# Fitting a minibinder to a Roadblock/LAMTOR2 domain

The surface covered by this binder combined helices, glycine-rich strands and the loops beside them. It belonged to a Roadblock/LAMTOR2 domain-containing protein from an Omnitrophica bacterium, and the binder was a helical miniprotein of 89 residues. All structures and outcomes here were computed predictions, untested by experiment.

Target sequence: MDENLTPTEIFYKMRNQALNLEPEDIGVHPSKDLKHVYGILMEIGHPDGVVTLIVLADGTVSLYYENGGGLIGAGGEAEVHKAAEEFLKVVEGHHRHFQEAHVGKLPEDGQVLFYVLTYRRGILTGEASETKLGDKTHGLTEVFFAGHNVISELRRIEEFREAE

Starting binder: MRSRRSRLSFYRNPRNRTTSQRVDYVFQLIFFLARLIQRHGLPEEMEKLEEIAKVIFSDPRRLQAEPPRFAEQLEELLAEVEAAAERQR

Folding the sequences together gives this model.
Amino acid sequence: MDENLTPTEIFYKMRNQALNLEPEDIGVHPSKDLKHVYGILMEIGHPDGVVTLIVLADGTVSLYYENGGGLIGAGGEAEVHKAAEEFLKVVEGHHRHFQEAHVGKLPEDGQVLFYVLTYRRGILTGEASETKLGDKTHGLTEVFFAGHNVISELRRIEEFREAE
Amino acid sequence: MRSRRSRLSFYRNPRNRTTSQRVDYVFQLIFFLARLIQRHGLPEEMEKLEEIAKVIFSDPRRLQAEPPRFAEQLEELLAEVEAAAERQR
């Protein structure tokens, strides 16, 4: 790929920053509610590009589109914060459903890919069909719905700000 | 040693003047500022950050054309954030 800045290049830069975070970079440590997990990326593959949700244990919530655009800094909104805390707790409760694998690939159309940032096991991954997650026949369905709740709250904020 | 602030100083070095490196610096500033502003609960400063980021996200060619302009805006915001965070103590 050439050196020109594109919407996709912005997406990769922001995504890679999250994937490379260490707990020290964001001032977090294992806690009662989050013993293993300090962050997650949930990536949804669509025909026109990937959507990546990033949630970190320091309260960071962001959403980036491979085709361009994103929402930063919404983790301070009360409903977003609440949904994000619940998402991380659900991810923590499912941390054994994720495996060590190569990090960095993007989901294909119709697939959902998870990257879970952990204190002791590095980045763990999980991948499933969006259809199976949506019809509740997958072990990661609860994780998917919790992440989608965060996205729903972010979209509400995005719509409010655009209506101004 | 390997803090995000330390990485910011790398990009400030005059030897790091390529357009790509200056673009990278802008994104590092955005990411660092977003976390710092949220940590200290600074909604006015978050709105300022969001406006700058919105310009970049809506038309990345503007960033590519003039990376130092955006870096200067973000550095000014960082100074405001640091001052505001100090006042909360």

Each candidate was a mutation of the baseline, meaning the best design so far, and only improvements were carried forward. The starting binder could not be placed on the target with confidence.

## Binder helix 3 along the glycine-rich stretch

The Glu50→Gln mutation was predicted to help, and it became the baseline. The binder now took a defined position, with Gln50 hydrogen-bonded to the target's Arg161 and the backbone of its Ile72. An amide can both donate and accept hydrogen bonds, whereas a carboxylate only accepts, which may explain the difference.

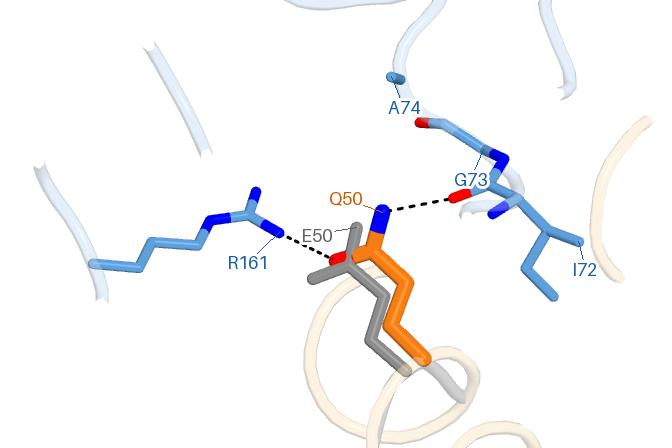
Glu50→Gln, with the old side chain in gray, the new one in orange, and target Ile72, Gly73, Ala74 and Arg161 in blue. Dashes in these pictures mark polar contacts in a single prediction; the description keeps to bonds found in a majority of the models.

With Met46→Ile, the modelled association seemed to deteriorate. Either side chain rested against target Gly73, so the contacts left the loss unexplained. Possibly the shorter, branched isoleucine followed this loop less well than flexible methionine.

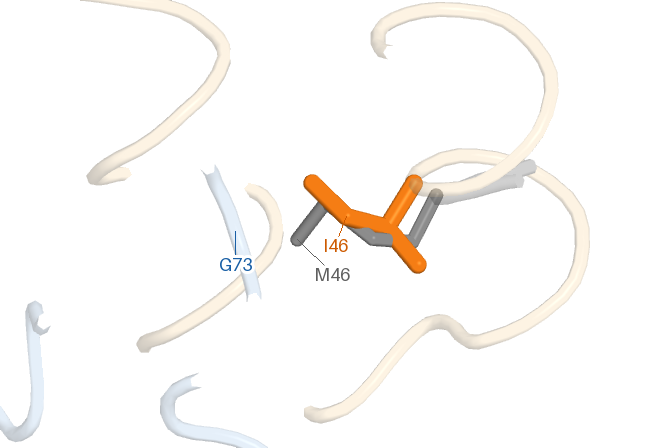
Met46→Ile beside target Gly73.

With Phe57→Trp, predicted binding came out about equal to the baseline. Phenylalanine lay against target Ile10, Tyr64, Gly70 and Ile72, and tryptophan kept these contacts while reaching Gly69. Glycines leave backbone exposed for a flat ring to cover, and the smaller ring apparently sufficed.

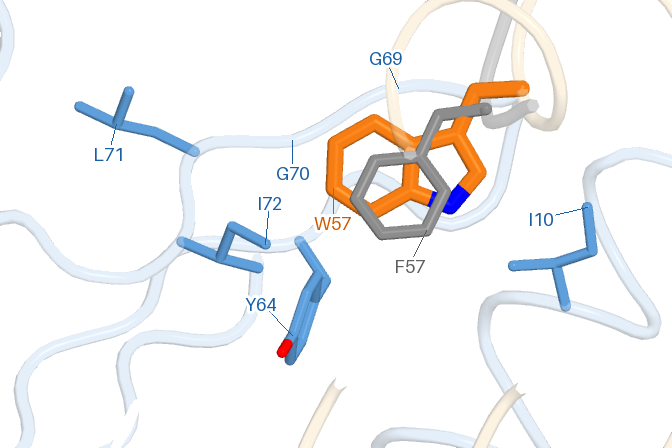
Phe57→Trp among target Ile10, Tyr64, Gly69, Gly70 and Ile72.

## The middle of binder helix 2

The Ile30→Leu mutation seemed to help in the prediction and was kept. Before and after, the side chain only grazed target Ile72, so no new contact accounted for the gain. Leucine's greater preference for helices may have contributed.

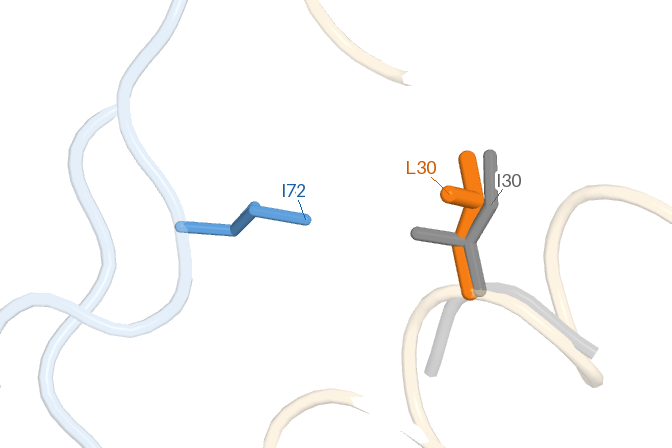
Ile30→Leu near target Ile72.

With Gln28→Glu, the computed association seemed to hold. A glancing contact with target Gln17 became a hydrogen bond. Polar groups must give up water to pair with each other, which may have cancelled the benefit.

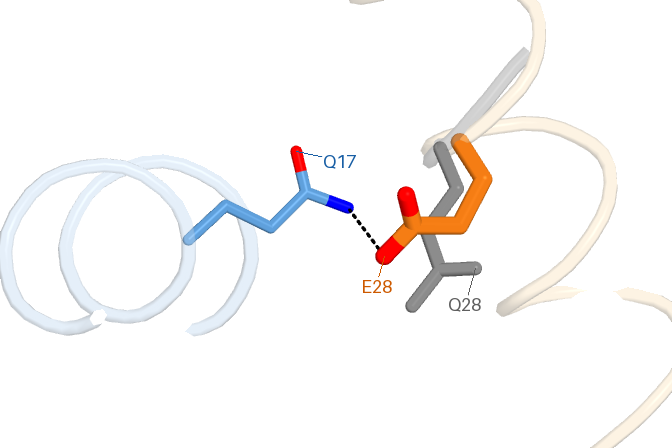
Gln28→Glu next to target Gln17.

## Around the target's loops

With Met46→Gln, predicted binding came out weaker than for the baseline. Packing on target Gly73 gave way to hydrogen bonds with the backbone of Ile72 and Gly73. Elsewhere, binder Arg35 lost its salt bridge to target Asp58, binder Ala34 replaced Ala53 against Ile72, and binder Gln38 traded packing on Gly76 for Gly59. Since isoleucine also fell short, position 46 seemed to suit a long, unbranched, nonpolar side chain.

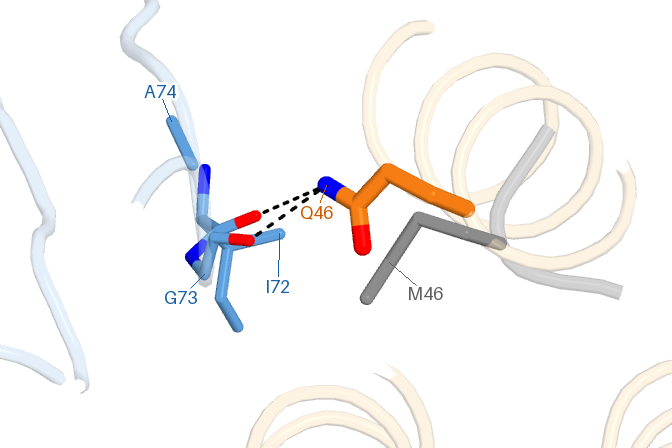
Met46→Gln alongside target Ile72, Gly73 and Ala74.

The Arg35→Tyr mutation made little predicted difference. Arginine touched target Ile26 and Thr60 and paired with Asp58, while tyrosine kept only Ile26. Other contacts shifted too: binder Gln38 lost its bond to the target's Gly59 backbone, but binder Gln50 gained one to the Gly73 backbone. Such exchanges may have offset the missing salt bridge.

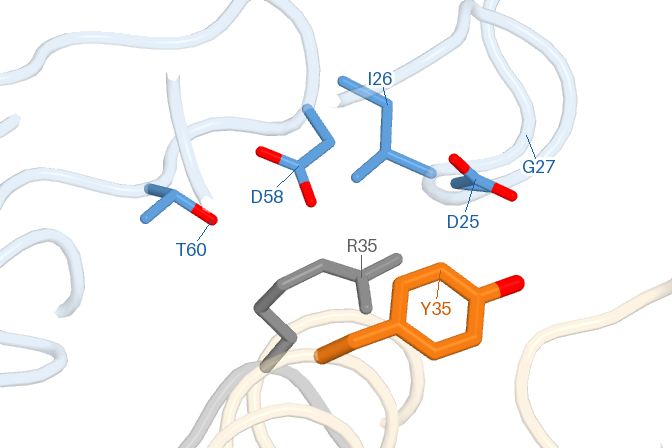
Arg35→Tyr with target Ile26, Asp58 and Thr60.

With Gln50→Leu, the modelled association deteriorated sharply. Leucine's side chain could not reproduce the hydrogen bonds to the target's Ile72 backbone and Arg161, and the binder no longer had a reliable placement.

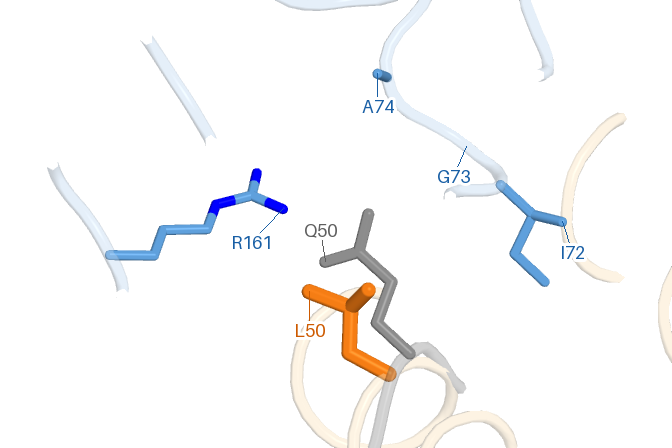
Gln50→Leu, laid onto the earlier design's pose, near target Ile72, Gly73 and Arg161.

With Gln50→Met, predicted binding came out far weaker than for the baseline, and the placement was again uncertain. Methionine resembles glutamine in length and flexibility but lacks its amide. Together with glutamate and leucine, it suggested that this site needed a neutral hydrogen-bonding group.

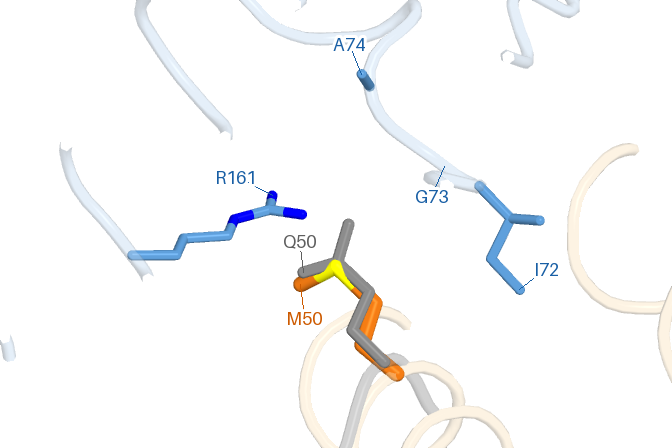
Gln50→Met with target Ile72, Gly73 and Arg161.

The Gln38→Ser mutation seemed to do little to computed binding. Glutamine hydrogen-bonded to the backbone of target Gly59 and lay against Gly75 and Gly76, whereas serine simply touched Gly59 and Gly75. Among other shifts, binder Met46 spread onto target Ala74 and Gly76, perhaps compensating.

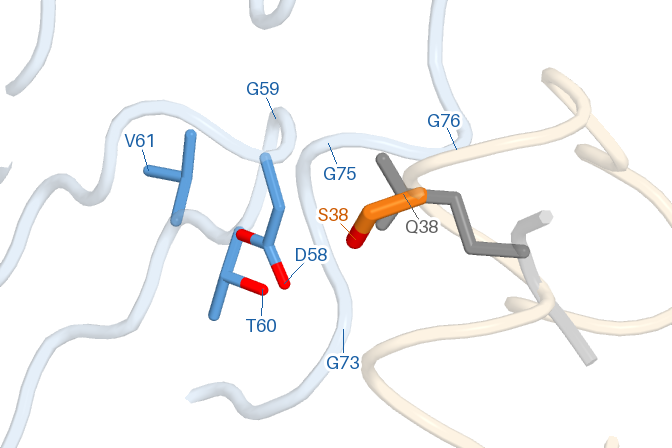
Gln38→Ser beside target Gly59, Gly75 and Gly76.

## Along the target's first helix

With Pro60→Leu, the predicted association seemed to deteriorate. Proline, in binder helix 4, nestled against target Leu5, Thr6, Pro7 and Ile10. With leucine the binder sat differently, and this residue met target Gln17 instead. The compact, rigid ring may have helped hold the earlier arrangement.

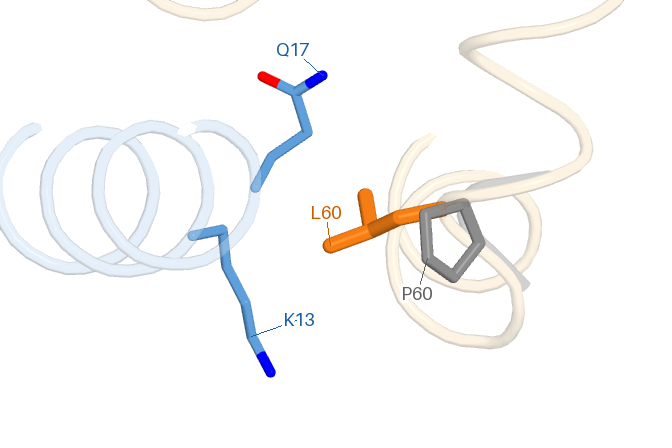
Pro60→Leu, with the old binder laid onto the new pose, near target Lys13 and Gln17.

With Phe31→Thr, predicted binding came out far stronger, and this candidate became the baseline. Phenylalanine had leaned on target Gln17 and Leu21. Threonine still touched Gln17 and also hydrogen-bonded to it, while binder Leu30 now packed against target Ile72. A small polar residue plausibly satisfied Gln17 and let helix 2 settle closer.

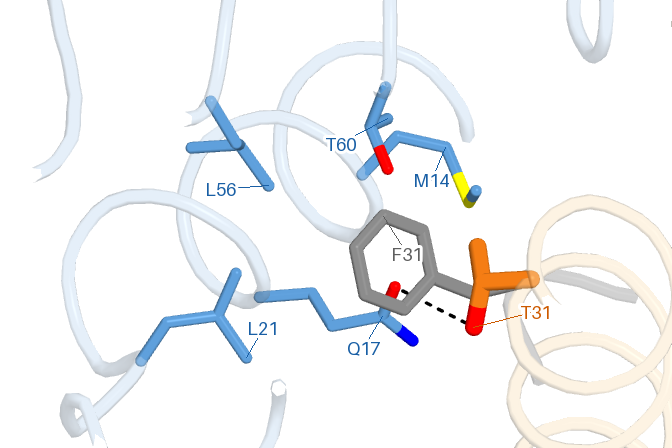
Phe31→Thr among target Met14, Gln17 and Leu21.

The Phe27→Leu mutation was predicted to help and was carried forward. Leucine retained the contacts with target Ile10, Lys13 and Met14, and its backbone formed a hydrogen bond to Gln17. Binder Phe57 also reached Met14, although binder Thr31 lost its packing against Gln17. Reduced bulk may again have improved the fit between the helices.

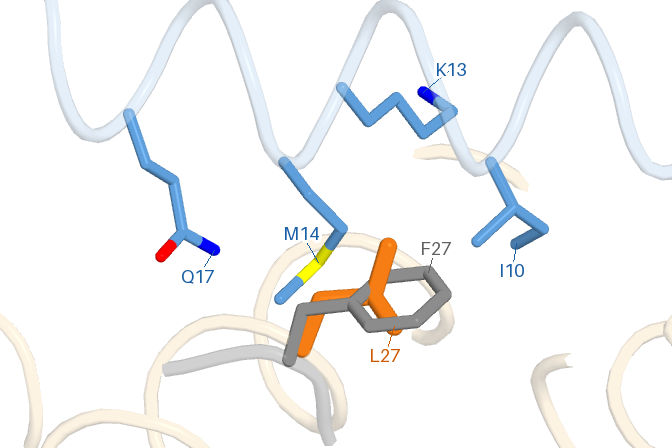
Phe27→Leu with target Ile10, Lys13, Met14 and Gln17.

## The periphery and the centre of the interface

With Asn16→Gly, the modelled association seemed to hold. Neither residue, in a binder loop, made lasting contact with the target. Binder Gln50 lost its hydrogen bond to target Arg161 without evident cost, suggesting that its bond to the Ile72 backbone mattered more.

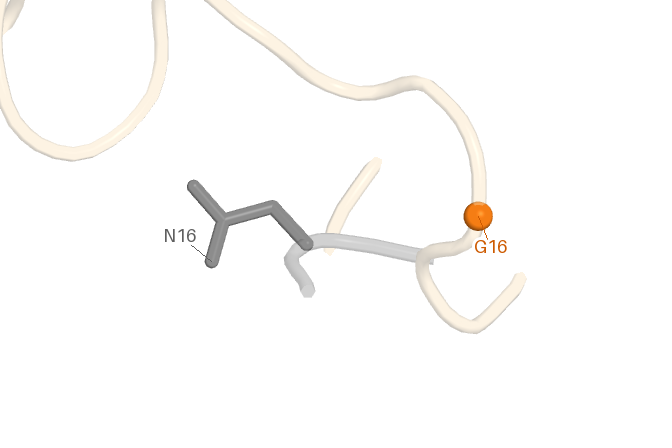
Asn16→Gly, with the old binder laid onto the new pose and no target residue close enough to draw.

With Leu30→Asp, predicted binding came out far weaker than for the baseline. Leucine had packed against target Ile72, which aspartate scarcely reached, and binder Arg7 lost its salt bridge to target Asp25. Placing a charge beside this nonpolar patch probably cost both packing and hydration.

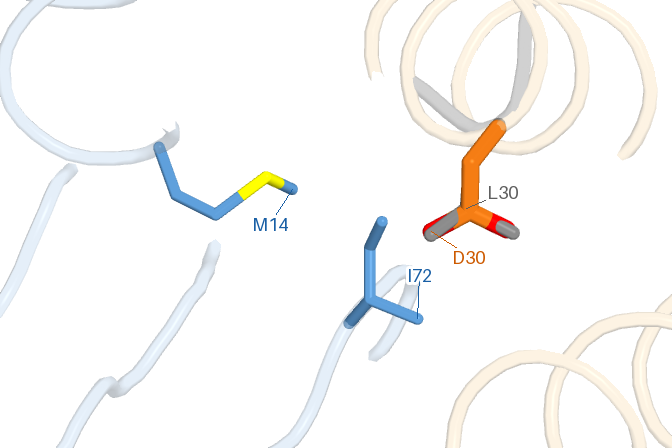
Leu30→Asp near target Met14 and Ile72.

The Lys54→Asp mutation seemed to leave computed binding much as it was. Lysine had no steady partner, while aspartate formed a salt bridge with target Arg161. However, binder Gln50 exchanged its bond to Arg161 for one to the target's Gly70 backbone, and binder Phe57 left Ile72. Gains and losses apparently balanced.

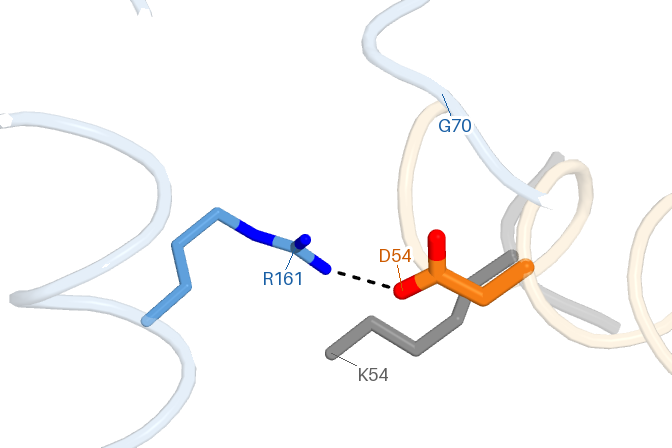
Lys54→Asp with target Gly70 and Arg161.

With Arg7→Lys, the predicted association seemed to hold. Arginine, in binder helix 1, paired with target Asp25, whereas lysine made no persistent contact. This salt bridge therefore looked dispensable, and its loss was unlikely to explain the cost of Leu30→Asp.

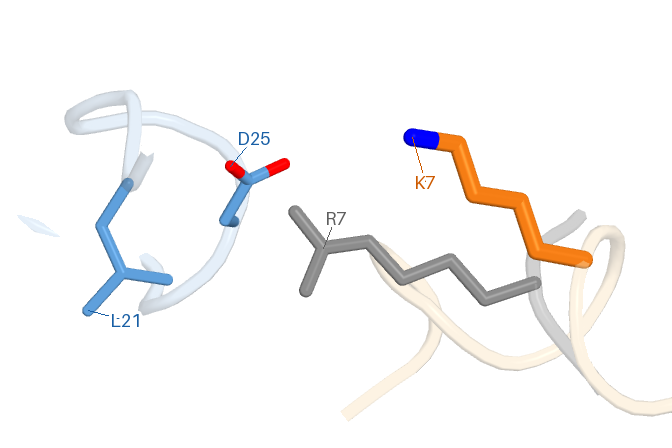
Arg7→Lys near target Leu21 and Asp25.

## The interface as a whole

The best design combined Glu50→Gln, Ile30→Leu, Phe31→Thr and Phe27→Leu. It was predicted to be far better than the start, with a confidently modelled interface.

Final binder: MRSRRSRLSFYRNPRNRTTSQRVDYVLQLLTFLARLIQRHGLPEEMEKLQEIAKVIFSDPRRLQAEPPRFAEQLEELLAEVEAAAERQR

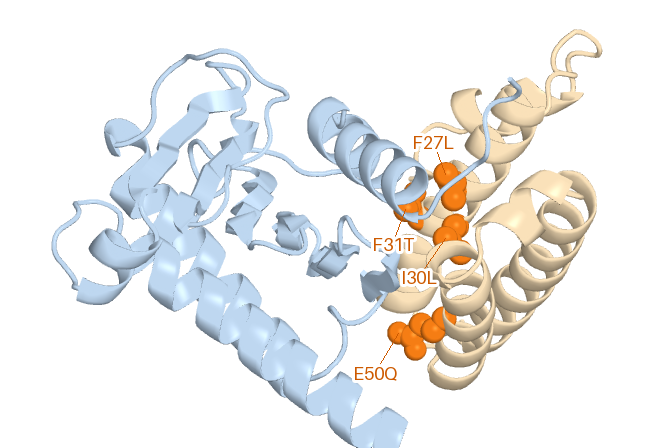
The final complex, with the target in pale blue, the binder in pale orange and the side chains that differ from the start as orange spheres.

On binder helix 3, the predictions strongly favored glutamine at position 50, hydrogen-bonded to the target's Ile72 backbone. They preferred methionine at 46 against target Gly73, and accepted either phenylalanine or tryptophan at 57 over the glycine-rich strand. On helix 2, they favored small, polar threonine at 31 facing target Gln17, leucine at 27 against the target's first helix, and leucine at 30 against Ile72. Proline at 60 suited the target's N-terminal segment.

The predictions argued against a nonpolar or acidic residue at binder position 50, aspartate at 30, bulky phenylalanine at 27 or 31, isoleucine or glutamine at 46, and leucine at 60. Polar contacts gained or lost at 7, 28, 35, 38 and 54 made little difference. Overall, they favored close nonpolar packing with well-placed neutral hydrogen bonds over additional salt bridges.